Target, alkylhydroperoxidase from Pseudomonadota: MTDMHAPVTHEQNDPELIGHLGQVHPMMETRGLAPSLSALIELRASQINQCAYCVNMHVTEARKAGVPQEKLDKVIVWRHTNTFDDAERAVLAWTEALTKLDHHTDYASLRGTLRQHFSEHEITIITTDIAMINMWNRIQVSKH

Starting nanobody, numbered sequentially along the chain: EVQLVESGGGLVQAGGSLRLSCVASGISFKGKTVAWYRQPPGNERDWVATIGYMFIAQADSVKGRFTVSRDNAKNTLYLQMNSLEPEDTATYYCWDPANIIWGQGTLVTVSS

Predicted structure:
């Protein structure tokens, strides 16, 4: 008898499909996405989406990439600390905007701030990483 | 050139343990989907376990006994095999579906 409330373990059911989705991540790394920046993006998006597995994983990966514990502790309140430089703050704002998708967000202004620190190619990679982690957050949260 | 090299196979008594390694060169395992397969003597290759960007999946026949992991700093995939049984006897292969490449395999023999 199947427990009607048990989570569906998508990766057990179709590891090939779920595995294929993950192949984007090595590509982004070879295109210059710094591991420390990726960690901030992925942790912040995962906090907003309340994915417990994702938050734990990204904290672990960020520490392996050398991100100081103080930064990890303060990502959730990044606006109100001096821990993050201007480039990191621009990326965190972009991450929040693309995760929450508030109807009144001024994307052009946020993008202008990003351009002060990143090339258009780098902004493409940053944006793709935000989109990919949001996708993974949904897959993982569906198992709560 | 992309190469996958397995090691750690050998002869072990039933109930024993082995740890297999797969070292990659020419590619990074970080974030990649990579898998372990095994081919029992005279049989087809069977899926054993997959580790992806945000997931681990394992065949039902090995759940609770085998653990897949990776060490990004060493560019190495591991298969920890515990409570080995004679039916686990096989050549174990590392598989990278993105590059469509197999390792040469490492033989595990489990004696009763």

All structures and changes in binding described here were predicted by computation, and none was measured.

The first design was T33Y+Y53H+I56L. In the starting binder, Thr33 of CDR1 lay against target Gly19 and hydrogen-bonded to its backbone. In CDR2, Tyr53 rested on target His25 and Trp136 and hydrogen-bonded to Glu42, while the binder's Ile56 only grazed target Glu11 and Gln12. With these mutations, the binder was predicted to hold the target more loosely, and the starting sequence remained the parent. No reliable bound arrangement emerged, so new contacts could not be read. A tyrosine may have been too bulky so near the target backbone, or a histidine too short to reach Glu42, but the three effects were not separable.

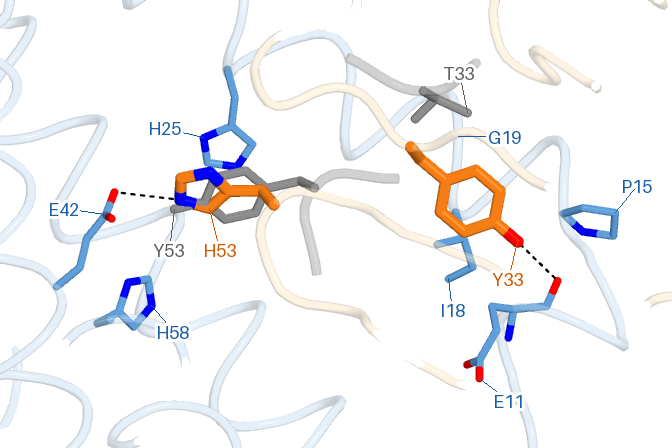
Y53H and T33Y are shown with old side chains in gray, new ones in orange and target residues, including Gly19, His25 and Glu42, in blue. Here and below, any dashes link polar atoms that lie close in one sampled model; only those that persist from model to model count as bonds in the text.

K32R+Y53L+F55D changed the binder's Tyr53 again, along with Lys32, which leaned on target Pro26, and Phe55, which covered target Glu11, Ile18 and Gly19. Once these mutations were in the sequence, predicted affinity was lower, and they were dropped. The binder could not be placed with confidence. Leucine had no hydroxyl to offer target Glu42, and aspartate would have brought a negative charge near target Glu11 and the nonpolar Ile18. Either could have contributed.

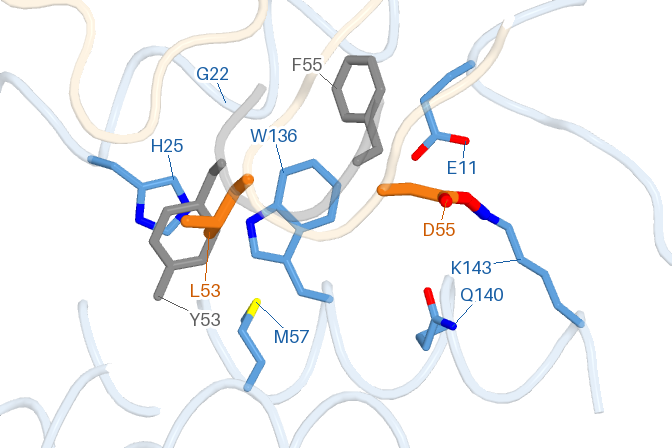
F55D and Y53L are shown with target residues including Glu11, His25, Met57 and Trp136.

K32Y, made alone, replaced the CDR1 lysine that lay against target Pro26. The computed outcome was no real change in binding, and the parent was retained. The binder's new Tyr32 only brushed Pro26. This suggested that the lysine's positive charge mattered little and that the ring, in this setting, added little of its own.

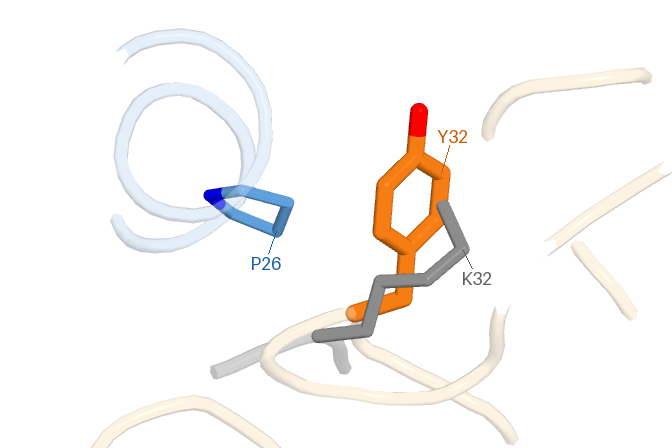
K32Y is shown beside target Pro26.

M54F+F55H altered two neighbors in CDR2. The side chain of Met54 sat among the target's Tyr53, Cys54, Met57, Ile133 and Trp136, and its backbone hydrogen-bonded to target Tyr53 and Gln140. Binder Phe55 lay over target Glu11, Ile18 and Gly19. The pair of mutations compromised modelled affinity and was not kept. The complex was too uncertain to assign contacts. A rigid ring may have fitted poorly where flexible methionine had nestled, or histidine may have been too polar beside target Ile18.

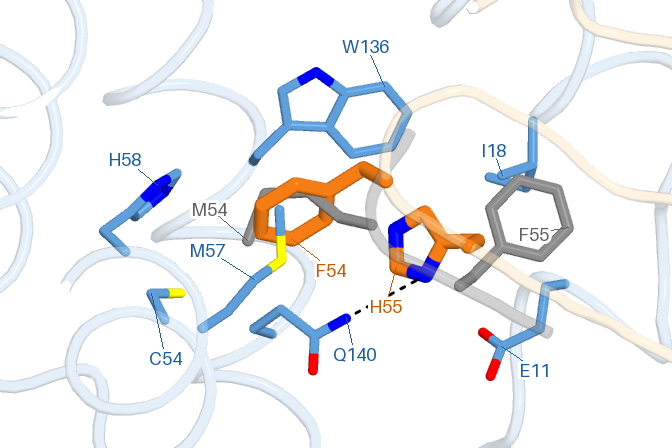
M54F and F55H are shown with target residues including Ile18, Cys54, Met57 and Trp136.

Y53N exchanged only the binder tyrosine that contacted target His25, Trp136 and Glu42. When the binder carried it, expected affinity fell, so the parent stood. No dependable binding geometry was found. Asparagine can form hydrogen bonds, but it probably lacked both the reach to meet Glu42 and the broad face to lie against the two target rings. Here the loss could be traced to position 53 alone.

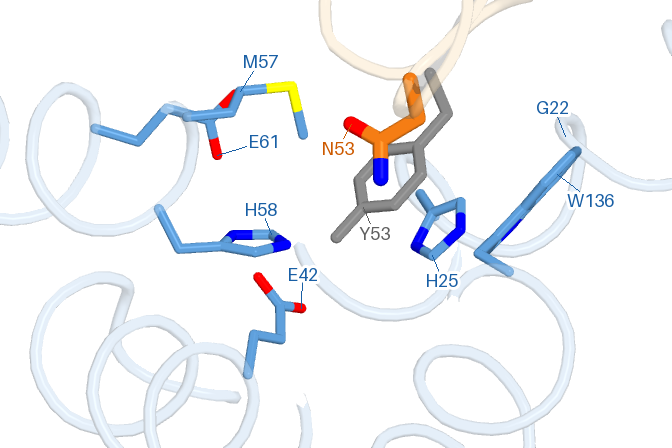
Y53N is shown with target residues including His25, Glu42, His58 and Trp136.

T33A trimmed the binder threonine that sat on target Gly19 and bonded to its backbone. The variant was predicted to bind worse and was set aside. Its position on the target was unresolved. Glycine leaves the backbone of a helix exposed, and threonine's hydroxyl and methyl groups seemed well suited to that shallow spot. Alanine would have offered less surface and no side-chain hydrogen bond.

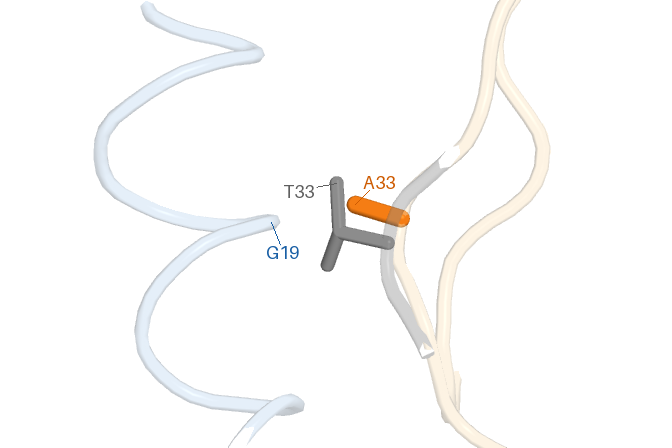
T33A is shown beside target Gly19.

F55W enlarged the CDR2 ring that covered target Glu11, Ile18 and Gly19. On this binder, the mutation gave looser predicted binding, and the parent was unchanged. There was no trustworthy complex to inspect. Since tryptophan preserved the aromatic character, its greater size or different shape was the likelier problem against this stretch of helix.

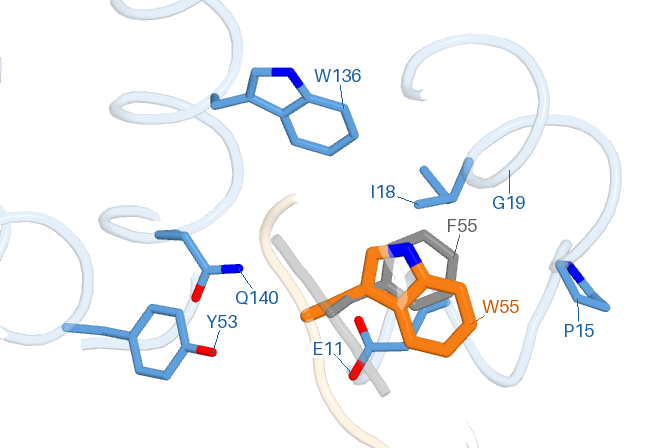
F55W is shown with target residues including Glu11, Pro15, Ile18 and Gly19.

T33F+Y53Q+P97A replaced the binder's Thr33, the partner of target Gly19, and its Tyr53, the partner of target His25, Glu42 and Trp136. It also changed Pro97 in CDR3, which just reached target Gln23. With all three in the sequence, computed affinity was lower, and none was carried forward. The bound orientation was again uncertain. The result agreed with the earlier losses at positions 33 and 53, and said little about alanine at 97.

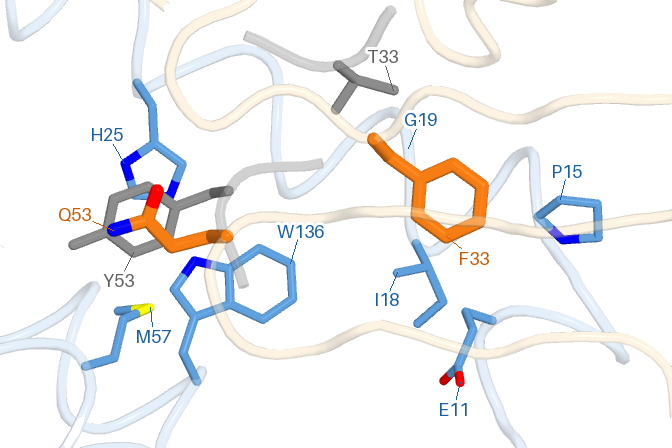
Y53Q and T33F are shown with target residues including Gly19, His25, Met57 and Trp136.

G31D+F55L added a side chain at binder Gly31, which had skimmed target Gly22 and Pro26, and put leucine in place of the ring over target Glu11, Ile18 and Gly19. The predicted outcome was a loss of binding, so the starting sequence stayed the parent. No contacts could be assigned with confidence. Aspartate may have been repelled by acidic target residues in the area, such as Glu29, although this design did not distinguish that from an effect of the leucine.

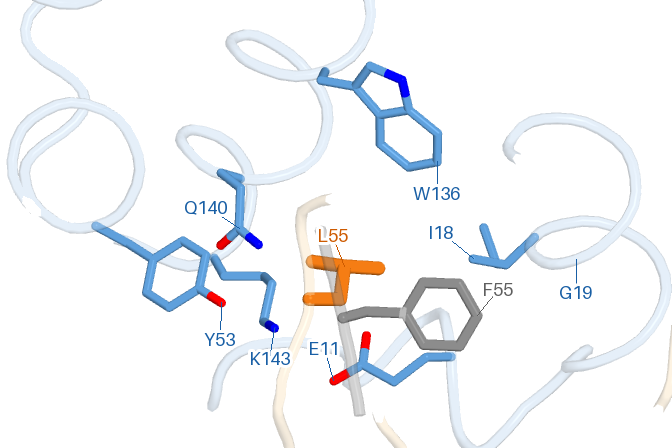
F55L is shown with target residues including Glu11, Ile18, Gly19 and Trp136.

G31R+F55L+P97L changed the same two binder residues, Gly31 near target Gly22 and Pro26 and Phe55 on target Glu11, Ile18 and Gly19, together with Pro97 at the edge of target Gln23. These mutations boosted predicted affinity, and the design became the parent. Arg31 made only glancing contact with target Gln23, Pro26, Glu29 and Glu61. Leu55 stayed on target Glu11 and Ile18, and Leu97 settled against target Gly19 and His20. Elsewhere in the binder, Thr33 and Asp60 gained hydrogen bonds to target Gln23 and Gln12, respectively, and Tyr53 met target Gly22. Binder Lys30 lost its packing against target Glu29, and Met54 its backbone bond to target Gln140.

Because F55L was also in the preceding design, the difference between the two lay at positions 31 and 97. A positive charge near the target's glutamates and a larger nonpolar contact from CDR3 were both plausible contributors, but neither was isolated.

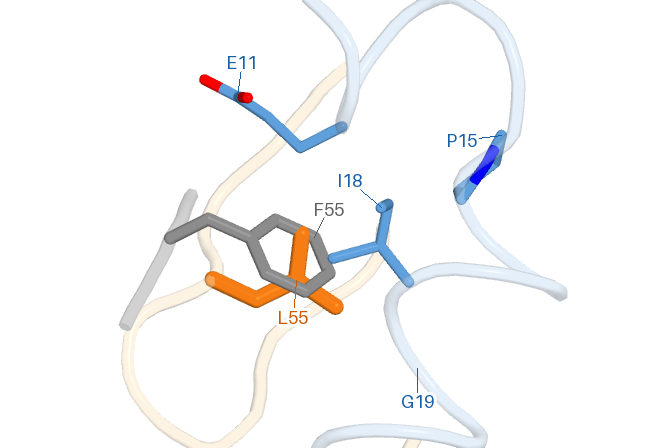
F55L is shown with target Glu11, Pro15, Ile18 and Gly19.

L55F+I56T+L97F was built on this new parent, in which Leu55 contacted target Glu11 and Ile18, Ile56 grazed target Glu11, and Leu97 lay on target Gly19 and His20. When the binder carried these mutations, its modelled affinity fell, and they were discarded. Phe55 added target Trp136 to the leucine's contacts, Phe97 spread over target Glu16, Gly19, His20 and Gln23, and Thr56 remained marginal. The backbone of binder Met54 gained a hydrogen bond to target Tyr53, while the binder's own Tyr53 left target Gly22. The contacts did not explain the loss, since both rings touched more of the target than the leucines had.

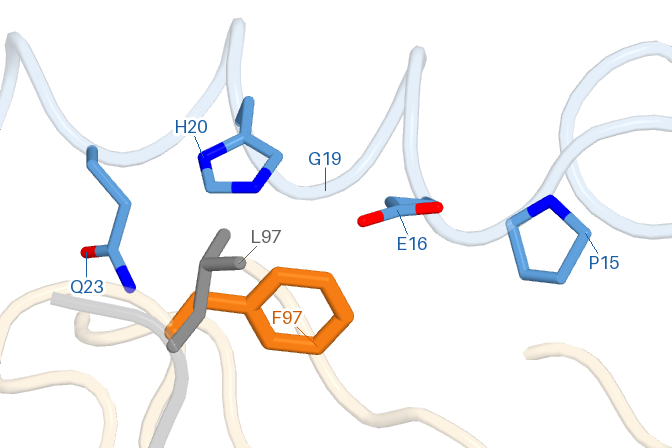
L97F is shown with target Pro15, Glu16, Gly19, His20 and Gln23.

K32Y+V34L revisited the binder lysine on target Pro26 and also changed binder Val34, which had no consistent contact with the target. The variant was predicted to bind better and became the parent. Tyr32 now lay against both Gln23 and Pro26 of the target, while Leu34 still made no steady contact. Binder Arg31 gained a salt bridge to target Glu29, Leu97 reached target Glu16, and Ala98 met target Gln23. K32Y alone had been neutral in the starting sequence, so any benefit from the ring apparently depended on its surroundings. Leu34 may have adjusted the loop from within, or the inherited mutations may have positioned it differently.

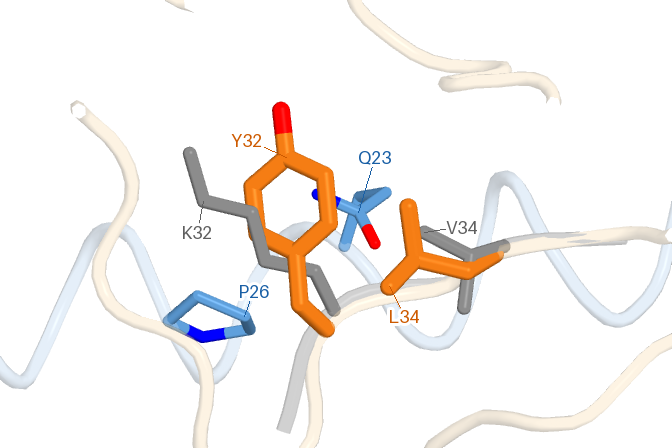
K32Y and V34L are shown with target Gln23 and Pro26.

K30R replaced a CDR1 lysine that, in this parent, only brushed target Pro26 and Glu29. With this mutation, the binder was predicted to hold the target more tightly, and it was adopted as the parent. Arg30 lay along target Glu29 and Pro35 and formed salt bridges with both Glu29 and Glu61. Binder Tyr53 also traded contact with target Gly22 for His58. As the charge was unchanged, the gain probably came from arginine's longer reach and broad guanidinium group, which can engage two carboxylates at once.

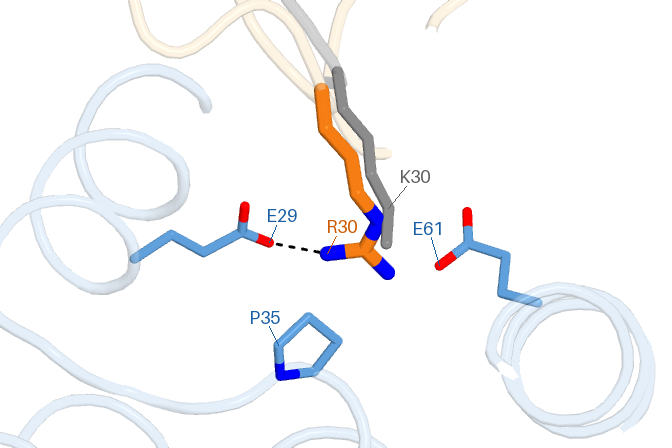
K30R is shown with target Glu29, Pro35 and Glu61.

R30V+L55F exchanged that arginine, with its bridges to target Glu29 and Glu61, and the binder leucine on target Glu11 and Ile18. Once both mutations were present, expected affinity was lower, and the parent was kept. Val30 scarcely reached target Pro26 and Glu29, whereas Phe55 covered target Glu11, Ile18 and Gly19. Binder Tyr53 shifted from target His58 back to Gly22, and binder Met54 gained a backbone bond to target Tyr53. Losing the salt bridges seemed the likeliest cause, though a cost from L55F could not be excluded.

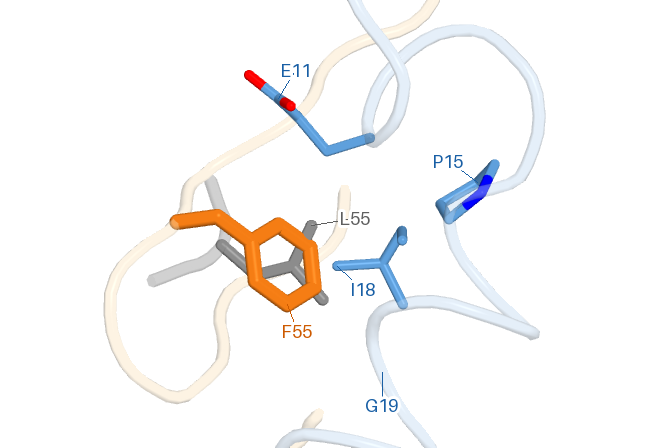
L55F is shown with target Glu11, Pro15, Ile18 and Gly19.

R31Y replaced the neighboring binder arginine, whose salt bridge in this parent was with target Glu42. The computed outcome was a loss of binding, and the mutation was not retained. Tyr31 rested on target His25, Pro26 and Glu29. Within the binder, Tyr53 gained contact with target Gly22, Leu55 reached target Pro15, and the Ile56 backbone bonded to target Gln12. However, target Glu42 lost both the salt bridge and its hydrogen bond from binder Tyr53, while Arg30 withdrew from target Pro35 and Tyr32 from target Gln23. The added packing apparently did not make up for these losses, particularly the polar pairing around Glu42.

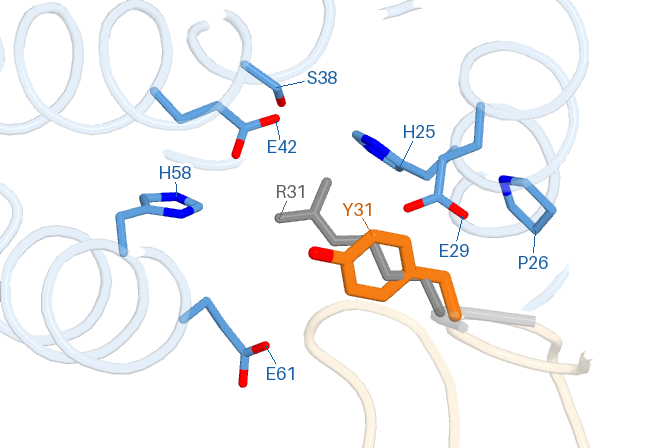
R31Y is shown with target residues including His25, Pro26, Glu29 and Glu42.

The best design overall carried K30R+G31R+K32Y+V34L+F55L+P97L. It was predicted to bind far better than the starting nanobody, and its interface was modelled with confidence.

Final sequence: EVQLVESGGGLVQAGGSLRLSCVASGISFRRYTLAWYRQPPGNERDWVATIGYMLIAQADSVKGRFTVSRDNAKNTLYLQMNSLEPEDTATYYCWDLANIIWGQGTLVTVSS

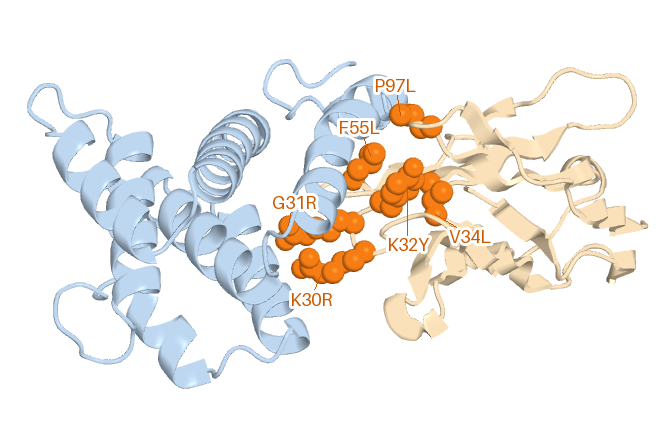
The whole final complex is shown with the target in pale blue, the binder in pale orange and the side chains that differ from the start as orange spheres.

Against this helical surface, the predictions favored a positively charged CDR1 facing the target's glutamates, with Arg30 bridging target Glu29 and Glu61 and Arg31 pairing with target Glu42. They favored the small, hydrogen-bonding Thr33 against target Gly19 and Gln23. Binder Tyr32 on target Gln23 and Pro26 was part of a gain only when it came with Leu34 in an already improved parent. In CDR2, the preference was for Tyr53, its ring among target His25, Met57, His58 and Trp136 and its hydroxyl toward Glu42. Beside it, flexible Met54 was retained against target Cys54, Met57 and Trp136, though it was never varied alone. Medium-sized nonpolar side chains completed the best design, Leu55 on target Glu11 and Ile18 and Leu97 on target Glu16 and His20. The contacts of binder Trp47, Ala57, Gln58 and Ala98 went untested by mutation.

Single mutations argued against alanine at binder position 33, asparagine at 53, tryptophan at 55 and tyrosine in place of Arg31. With less certainty, the combined designs argued against valine at 30, acidic residues at 31 or 55, and aromatic rings at 33, 54 or 97. Touching more of the target was not enough by itself, and predicted binding was best where charge, reach and size matched the local surface.